Q: The target is ribosome maturation factor RimP, from Desulfovibrionaceae: MEQGSLAKKVSQFVEPTIESMGLTLWGVEVTSANRPAVIIYIDSENGVSIDQCAEVSRDVGLMLEVEEVIDSAYVLEVSSPGLERKFFKPEQMSAYVGKKIDIALVFSLEGRKKFKGLLQETDEEGLLLKLEDQEDPIKIEWDRIKKAKLIHEFK

The starting minibinder is: MTIEEVKNLEKEAVEDYMNGILSLEEYRELAREIFLQAYDEGISSDDAREVLYEVVKEAVEETGGEYFYDLVTIQLIWPQ

Computed backbone of the complex, before any changes:
Amino acid sequence: MEQGSLAKKVSQFVEPTIESMGLTLWGVEVTSANRPAVIIYIDSENGVSIDQCAEVSRDVGLMLEVEEVIDSAYVLEVSSPGLERKFFKPEQMSAYVGKKIDIALVFSLEGRKKFKGLLQETDEEGLLLKLEDQEDPIKIEWDRIKKAKLIHEFK
Amino acid sequence: MTIEEVKNLEKEAVEDYMNGILSLEEYRELAREIFLQAYDEGISSDDAREVLYEVVKEAVEETGGEYFYDLVTIQLIWPQ
């Protein structure tokens, strides 16, 4: 799973501050817009409140400004991961074994770039995905995965 | 644009998100647009941010629920 260079830089700068507040940095995303949004996803075992998002945005915003981590205009957003949780690294996915996952690949595998199925296993090499229309699950290596997110079935 | 207009726009956006009309990403994009419009029309970033924050906080308190809705805080930072 690949992360852009600016998102990686921001992650490295903000993570210590977020962790000092008792929260987890889940990931960073940068939108491609005229005024890009830098989106910092935070998580916690007990969930994340709007007050925690606000506190992080103030502390992180100040740090990013003072250290001039980003050299152009941007909008800073701090958010929980949401119902359709996006995964940024392999170790985040092990807790979601048994859940439905949406996978996009970097390059086609047997003519397919997108896979949806039940996450059966994760290990150091990749994940095992049970597709609805196949008897045997498919193994997908981590370096082949471009995007992975949780599928939430709405009421 | 006035502070009250910003407040009303955000209330509608939050309500649409909480009722499932908007996805989280769609809500974030709309809230960002509301924030930027306010800023471009002369409302300070601090005032716009506070209005958006208070609307979201009030909505969460009224519903008692964080269960199926994720909320964001927006802050505009301009490196000089």

A: Every structure and binding outcome here is computed by a model, not measured.

Q: True or false: changing binder leucine 24 to aspartate and tyrosine 53 to glutamate weakens predicted binding.

A: False; it becomes far tighter, making this variant the current lead. Leu24 had no steady contact, whereas Asp24 hydrogen-bonds to the backbone of target Leu83 and Glu84, plausibly outweighing repulsion from Glu84. Glu53 loses tyrosine's hydrogen bond to target Asp51. Neither replacement is tested alone.

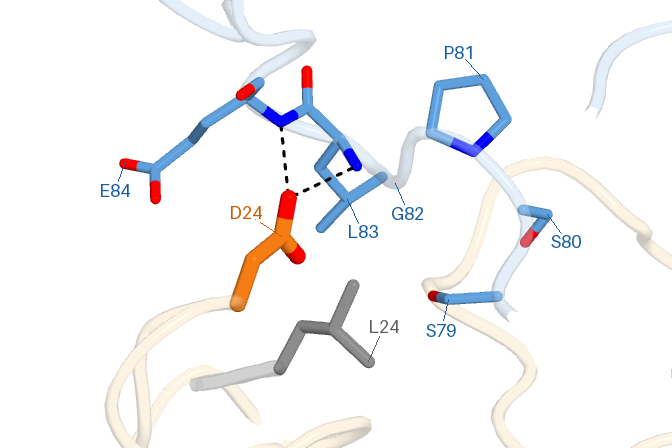
Leucine 24 to aspartate beside target Gly82, Leu83 and Glu84, with the old side chain gray, the new orange and the target blue. The close-ups each come from a single predicted structure, whose polar contacts are dashed; some don't hold up in repeat predictions, and the text doesn't count them.

Q: Is binding preserved, improved or reduced following serine 23 to threonine, tyrosine 39 to arginine, valine 56 to isoleucine and phenylalanine 68 to tyrosine?

A: Reduced, the model predicts. In the binder's loop, Phe68 packed against target Leu83 and shared a backbone hydrogen bond with it. Tyr68 only grazes that region, which may explain the decline.

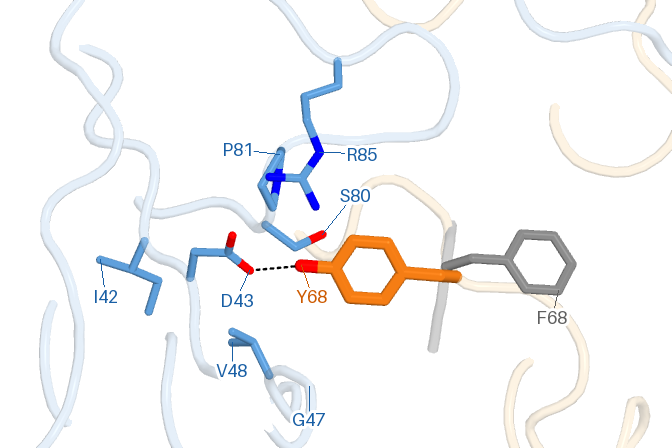
Phenylalanine 68 to tyrosine near target Gly47 and Val48.

Q: Judge glutamate 53 to tyrosine, aspartate 70 to alanine, threonine 73 to phenylalanine and tryptophan 78 to proline: does binding drop?

A: No, predicted binding climbs, and all four enter the current lead. Tyr53 regains its bond to target Asp51, while Phe73, on the binder's strand, extends packing from target Cys53 to Ala54 and Ser57. Binder Arg28 trades its hydrogen bond to target Tyr41 for bonds to Ser79, Ser80 and Pro81. These gains apparently outweigh the contacts given up at positions 70 and 78.

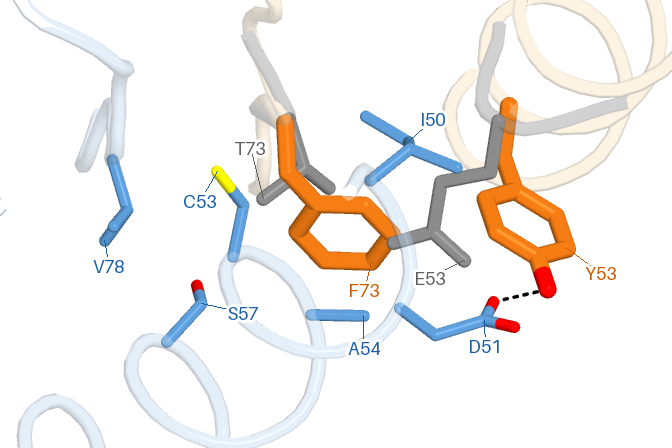
Threonine 73 to phenylalanine and glutamate 53 to tyrosine near target Asp51, Cys53 and Ala54.

Q: Any binding benefit from valine 56 to isoleucine, leucine 71 to tryptophan, valine 72 to threonine and isoleucine 74 to histidine?

A: None; the set is a predicted liability. Existing contacts persist, and Trp71 adds packing against target Ile50 and Cys53, so the contacts don't explain the loss.

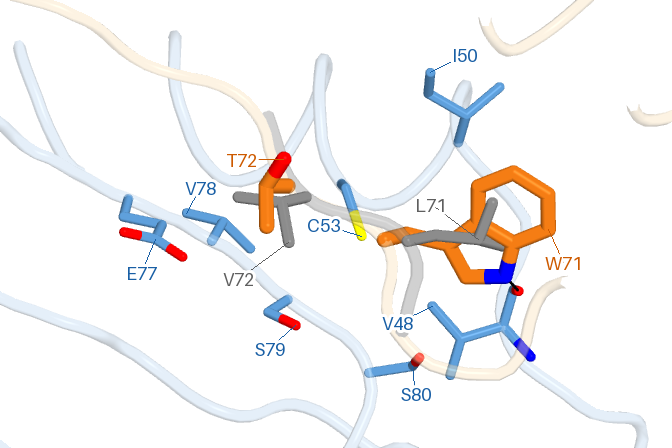
Leucine 71 to tryptophan and valine 72 to threonine near target Ile50, Cys53 and Glu77.

Q: Do leucine 36 to proline, tyrosine 69 to serine and leucine 71 to lysine improve recognition of the target?

A: No, modelled recognition worsens sharply. Pro36 loses leucine's contact with target Arg35, and nearby binder Arg32 stops packing against target Ala37 and Glu77. Proline may distort the binder's second helix.

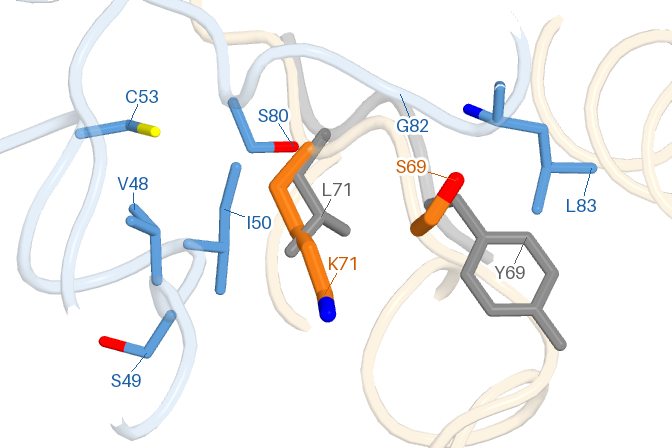
Leucine 71 to lysine and tyrosine 69 to serine near target Ser49, Ser80 and Leu83.

Q: True or false: alanine 70 to threonine, valine 72 to methionine and phenylalanine 73 to tryptophan loosen binding.

A: True, by prediction. Trp73 leaves target Cys53 and Ala54, and its backbone pairs with target Leu76 instead of Val78. The larger ring may not fit where phenylalanine sat.

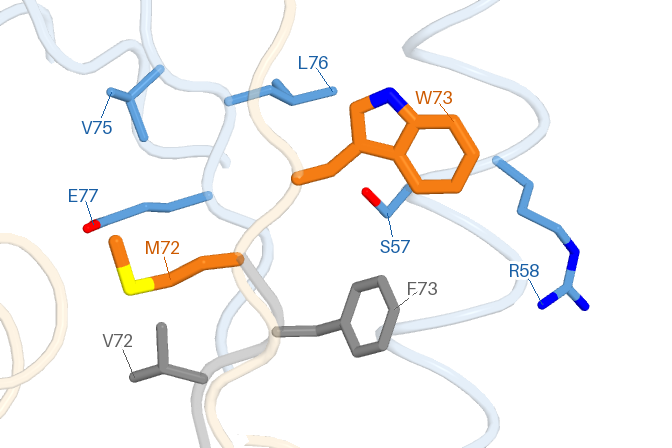
Phenylalanine 73 to tryptophan and valine 72 to methionine near target Ser57 and Leu76, with the old binder overlaid on the new pose.

Q: How does binding fare after glutamate 25 to lysine, arginine 28 to lysine, glutamine 75 to arginine and isoleucine 77 to valine?

A: It is greatly reduced in the model. Arg75 and Val77 lose the backbone bonds to target Leu76 and Tyr74, suggesting that the paired strands peel apart. Lys28 bonds to target Tyr41 in place of Ser79 through Pro81.

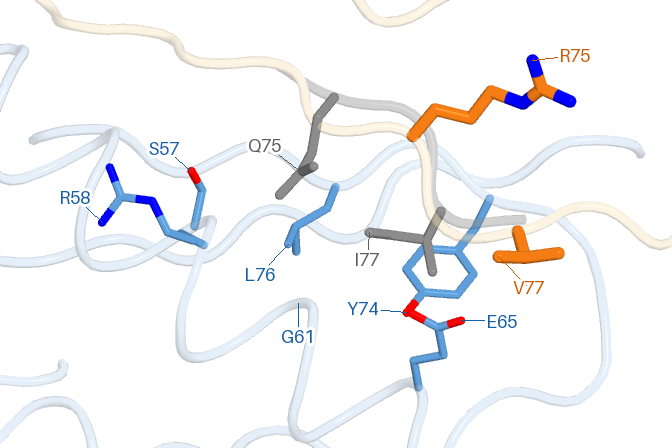
Glutamine 75 to arginine and isoleucine 77 to valine near target Ser57, Tyr74 and Leu76.

Q: Judge tyrosine 69 to glutamate, leucine 71 to phenylalanine, isoleucine 74 to tyrosine and glutamine 75 to isoleucine: does binding drop?

A: Yes, computed binding drops. The binder shifts, with its Tyr74 taking over Gln75's backbone bond to target Leu76. Ile75 cannot make glutamine's side-chain bonds to target Ser57, and Phe71 loses the backbone bonds to target Ser79 and Ser80.

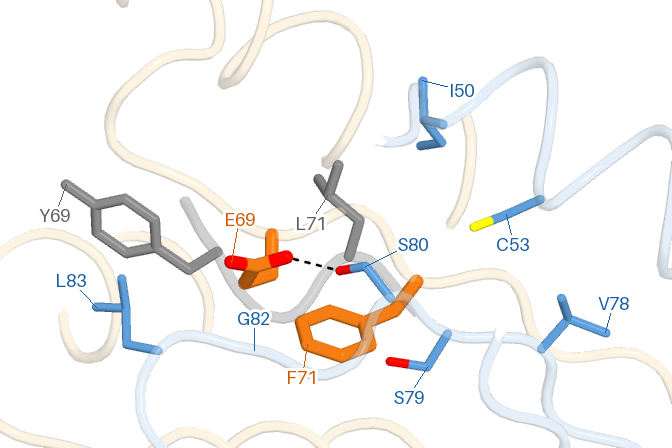
Leucine 71 to phenylalanine and tyrosine 69 to glutamate near target Ser79, Ser80 and Gly82.

Q: Any benefit from glutamine 75 to phenylalanine and leucine 76 to isoleucine?

A: None; binding is expected to weaken. Ile76 gains packing against target Tyr74, but Phe75 loses the hydrogen bonds to target Ser57 and Leu76. Glutamine's polar amide seems better suited here than a ring.

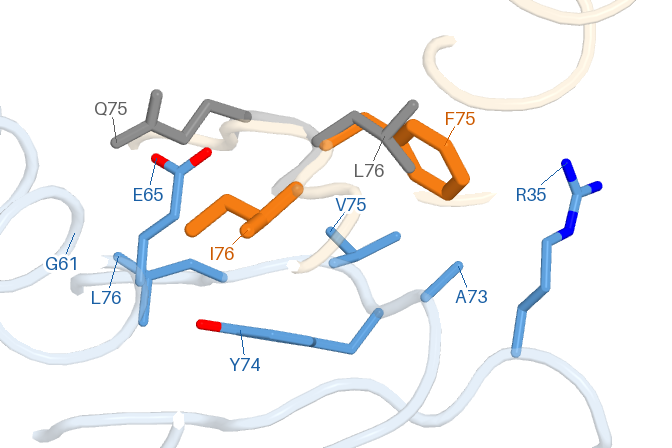
Glutamine 75 to phenylalanine and leucine 76 to isoleucine near target Tyr74 and Val75.

Q: Do arginine 32 to isoleucine, leucine 36 to aspartate and alanine 70 to tyrosine confer better recognition?

A: No, predicted recognition is far worse. Ile32 forfeits arginine's salt bridge to target Glu77. Asp36 pairs with target Arg35 and Tyr70 reaches target Ile50 and Cys53, apparently without compensating.

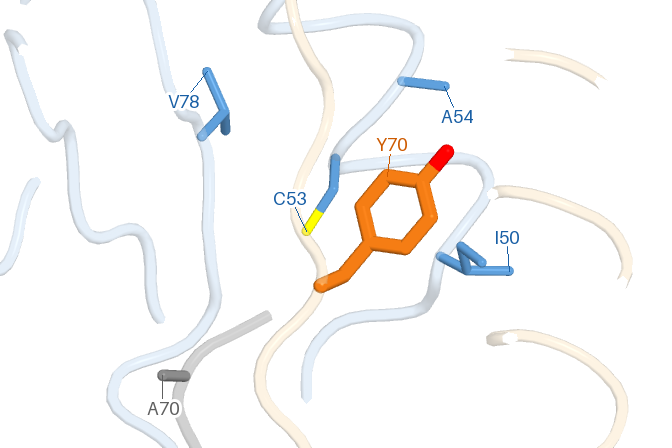
Alanine 70 to tyrosine near target Ile50 and Cys53, with the old binder overlaid on the new pose.

Q: True or false: aspartate 24 to tyrosine, arginine 32 to lysine, tyrosine 53 to phenylalanine and glutamine 80 to arginine weaken binding.

A: True, and the predicted loss is large. Tyr24 loses the bonds to target Leu83 and Glu84, and Phe53 lacks the hydroxyl for target Asp51. Lys32, though still positive, misses target Glu77. Arg80's new salt bridge to target Glu68 seems insufficient to offset this.

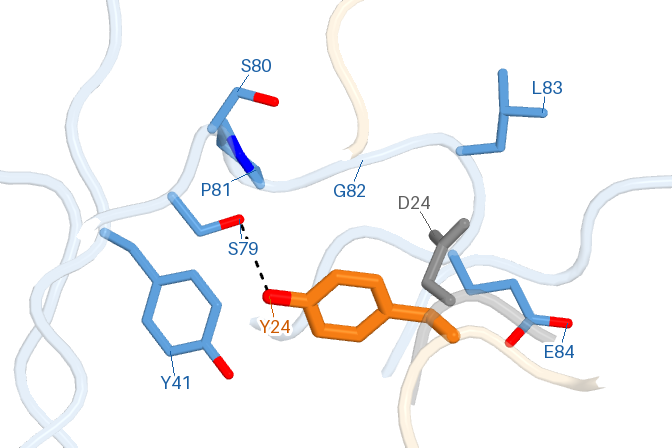
Aspartate 24 to tyrosine near target Tyr41, Ser79 and Leu83.

Q: Is binding preserved, improved or reduced following aspartate 24 to glutamine and tyrosine 69 to serine?

A: Reduced, in the model. Gln24 still bonds to the target loop's backbone, but the small Ser69 loses tyrosine's packing against target Gly82 and Leu83. Binder Arg28 also releases target Ser79 through Pro81.

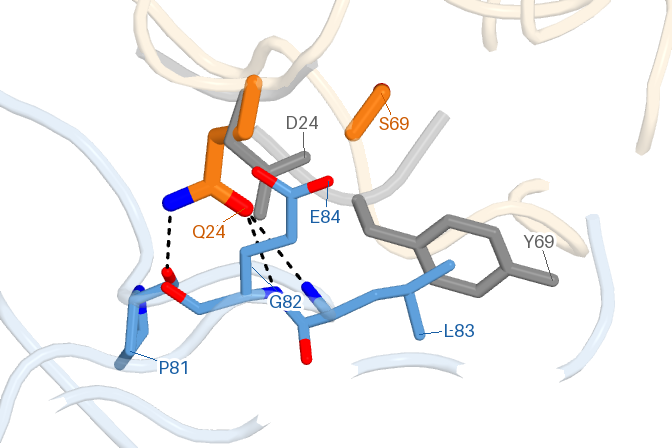
Aspartate 24 to glutamine and tyrosine 69 to serine near target Pro81 through Glu84.

Q: Judge arginine 28 to asparagine, valine 72 to tryptophan and proline 78 to tyrosine: does binding drop?

A: Yes, predicted binding falls steeply, although both new aromatic rings add packing. Asn28 bonds to target Glu77 but is probably too short to reach arginine's partners, target Tyr41 and Ser79 through Pro81.

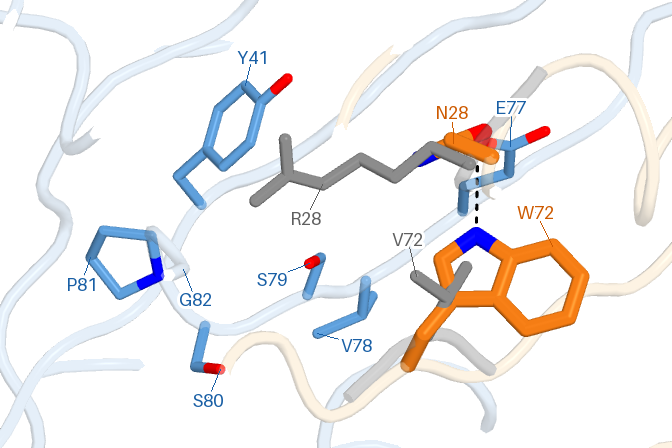
Valine 72 to tryptophan and arginine 28 to asparagine near target Tyr41, Glu77 and Ser79.

Q: Any benefit from aspartate 24 to glutamine with glutamate 25 to valine?

A: None; the pair is a major predicted liability, even though Val25 removes a negative charge near target Glu29. As in the other Gln24 variant, binder Arg28 loses its bonds to target Ser79 through Pro81, so glutamine, which bonds to Pro81 itself, may displace it. The contacts don't explain the steeper fall here.

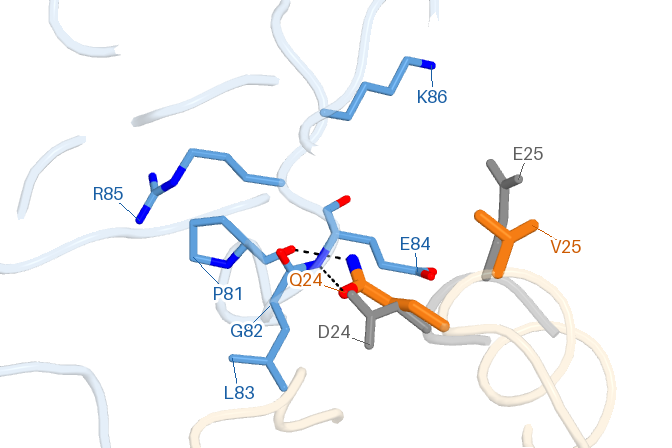
Aspartate 24 to glutamine and glutamate 25 to valine near target Pro81 through Glu84.

Q: Do arginine 28 to leucine, arginine 32 to threonine, glutamine 75 to tryptophan and glutamine 80 to arginine improve recognition?

A: No, computed recognition is much worse. Several polar anchors go together: Leu28 cannot make arginine's hydrogen bonds, Thr32 swaps the salt bridge to target Glu77 for a hydrogen bond, and Trp75 loses target Ser57 and Leu76.

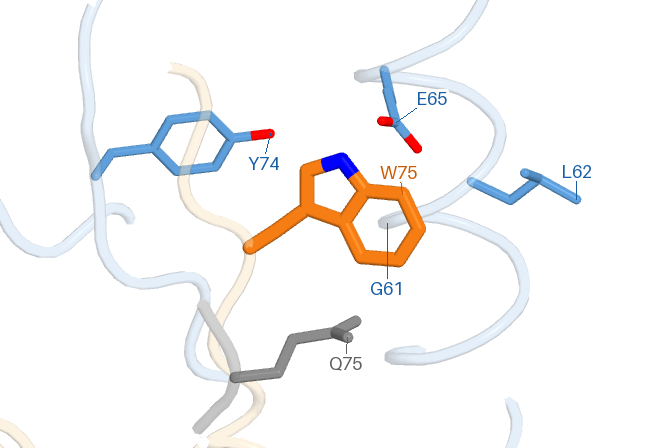
Glutamine 75 to tryptophan near target Gly61 and Tyr74, with the old binder overlaid on the new pose.

Q: True or false: aspartate 40 to glutamate, isoleucine 77 to methionine and proline 79 to tryptophan loosen binding.

A: False; predicted binding tightens, and this variant becomes the current lead. Met77 keeps the strand pairing and rests against target Gly61 instead of Glu65. Trp79 retains proline's contact with target Ala73, adding Ser72 and a hydrogen bond to the Asp71 backbone. Together they may outweigh Glu40's loss of the salt bridge to target Arg35.

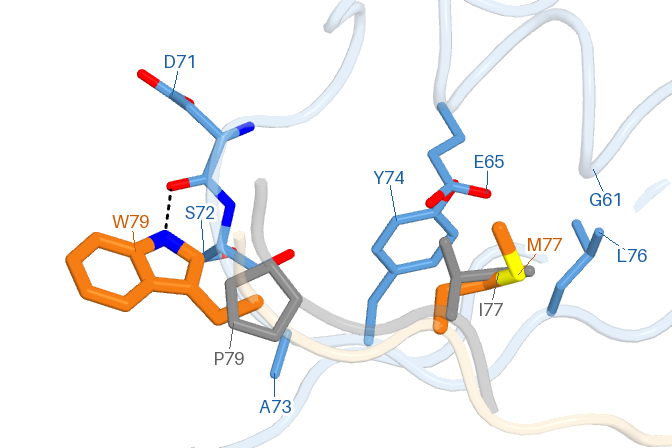
Isoleucine 77 to methionine and proline 79 to tryptophan near target Gly61, Asp71 and Ala73.

Q: What happens to binding after aspartate 24 to leucine, tyrosine 53 to phenylalanine, tyrosine 67 to histidine and phenylalanine 68 to histidine?

A: The model has it greatly reduced. Nonpolar Leu24 only brushes target Pro81, losing aspartate's bonds to that loop. Phe53 and His68 lose hydrogen bonds to target Asp51 and Leu83 respectively, so the cause may be shared.

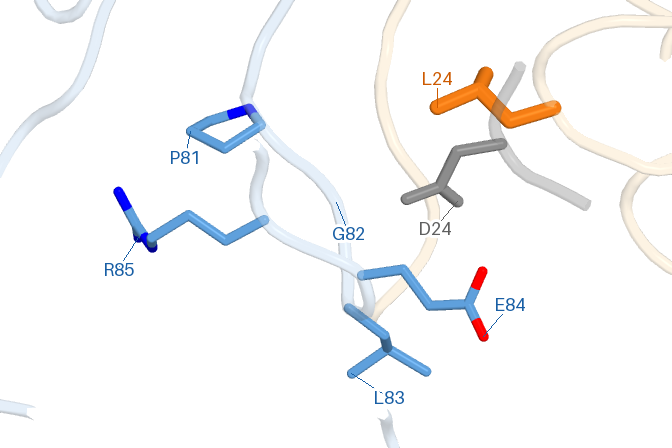
Aspartate 24 to leucine near target Pro81 through Glu84.

Q: Judge leucine 71 to phenylalanine, phenylalanine 73 to threonine, glutamine 75 to phenylalanine and proline 78 to tryptophan: does binding drop?

A: Yes, the predicted drop is large. Thr73 and Phe75 keep their backbone pairing, but both lose contact with target Ser57, while Phe71 loses the bonds to target Ser80. Strand pairing alone appears not to be enough.

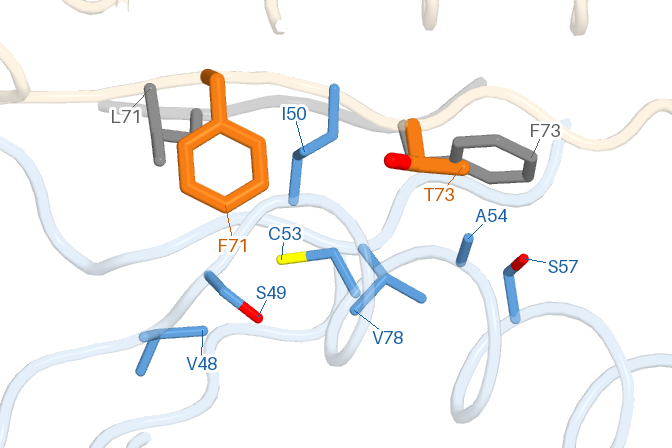
Leucine 71 to phenylalanine and phenylalanine 73 to threonine near target Ile50, Cys53 and Ser57.

Q: Which design ranks best overall?

A: The one carrying Asp24, Glu40, Ala70, Phe73, Met77, Pro78 and Trp79, with Tyr53 restored. It is predicted to bind far better than the start: MTIEEVKNLEKEAVEDYMNGILSDEEYRELAREIFLQAYEEGISSDDAREVLYEVVKEAVEETGGEYFYALVFIQLMPWQ

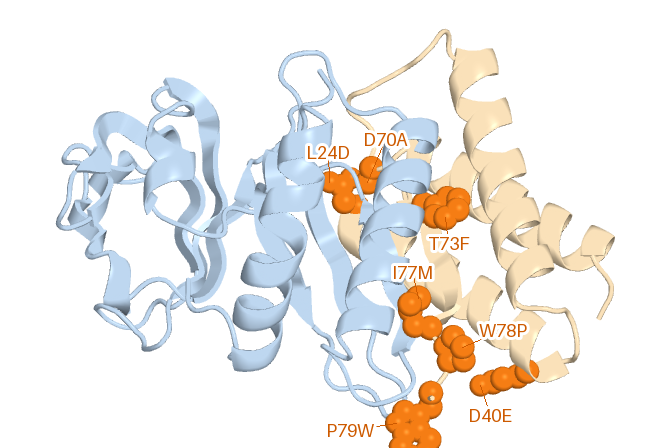
The final complex, with the target pale blue, the binder pale orange and side chains that differ from the start as orange spheres.

Q: What does this target want from a binder?

A: The predictions favor a strand paired with target Tyr74, Leu76 and Val78. Its side chains should fit the neighboring target helix, with aromatic Phe73, polar Gln75 and flexible, hydrophobic Met77, followed by Trp79 against the target loop beyond.

On the binder's second helix, they favor short Asp24 and long Arg28 for hydrogen bonds along target Ser79 through Glu84, and Arg32 for target Glu77. Binder Phe68 and Tyr69 cover target Leu83. Binder Tyr53, Val56, Lys57 and Leu71 surround target Ile50, with the tyrosine and lysine also engaging Asp51.

They disfavor variants that replace Asp24, either arginine or Gln75, enlarge Leu71 or Phe73, or put proline in the second helix. Because the replacements come in groups, each single-position preference remains an inference.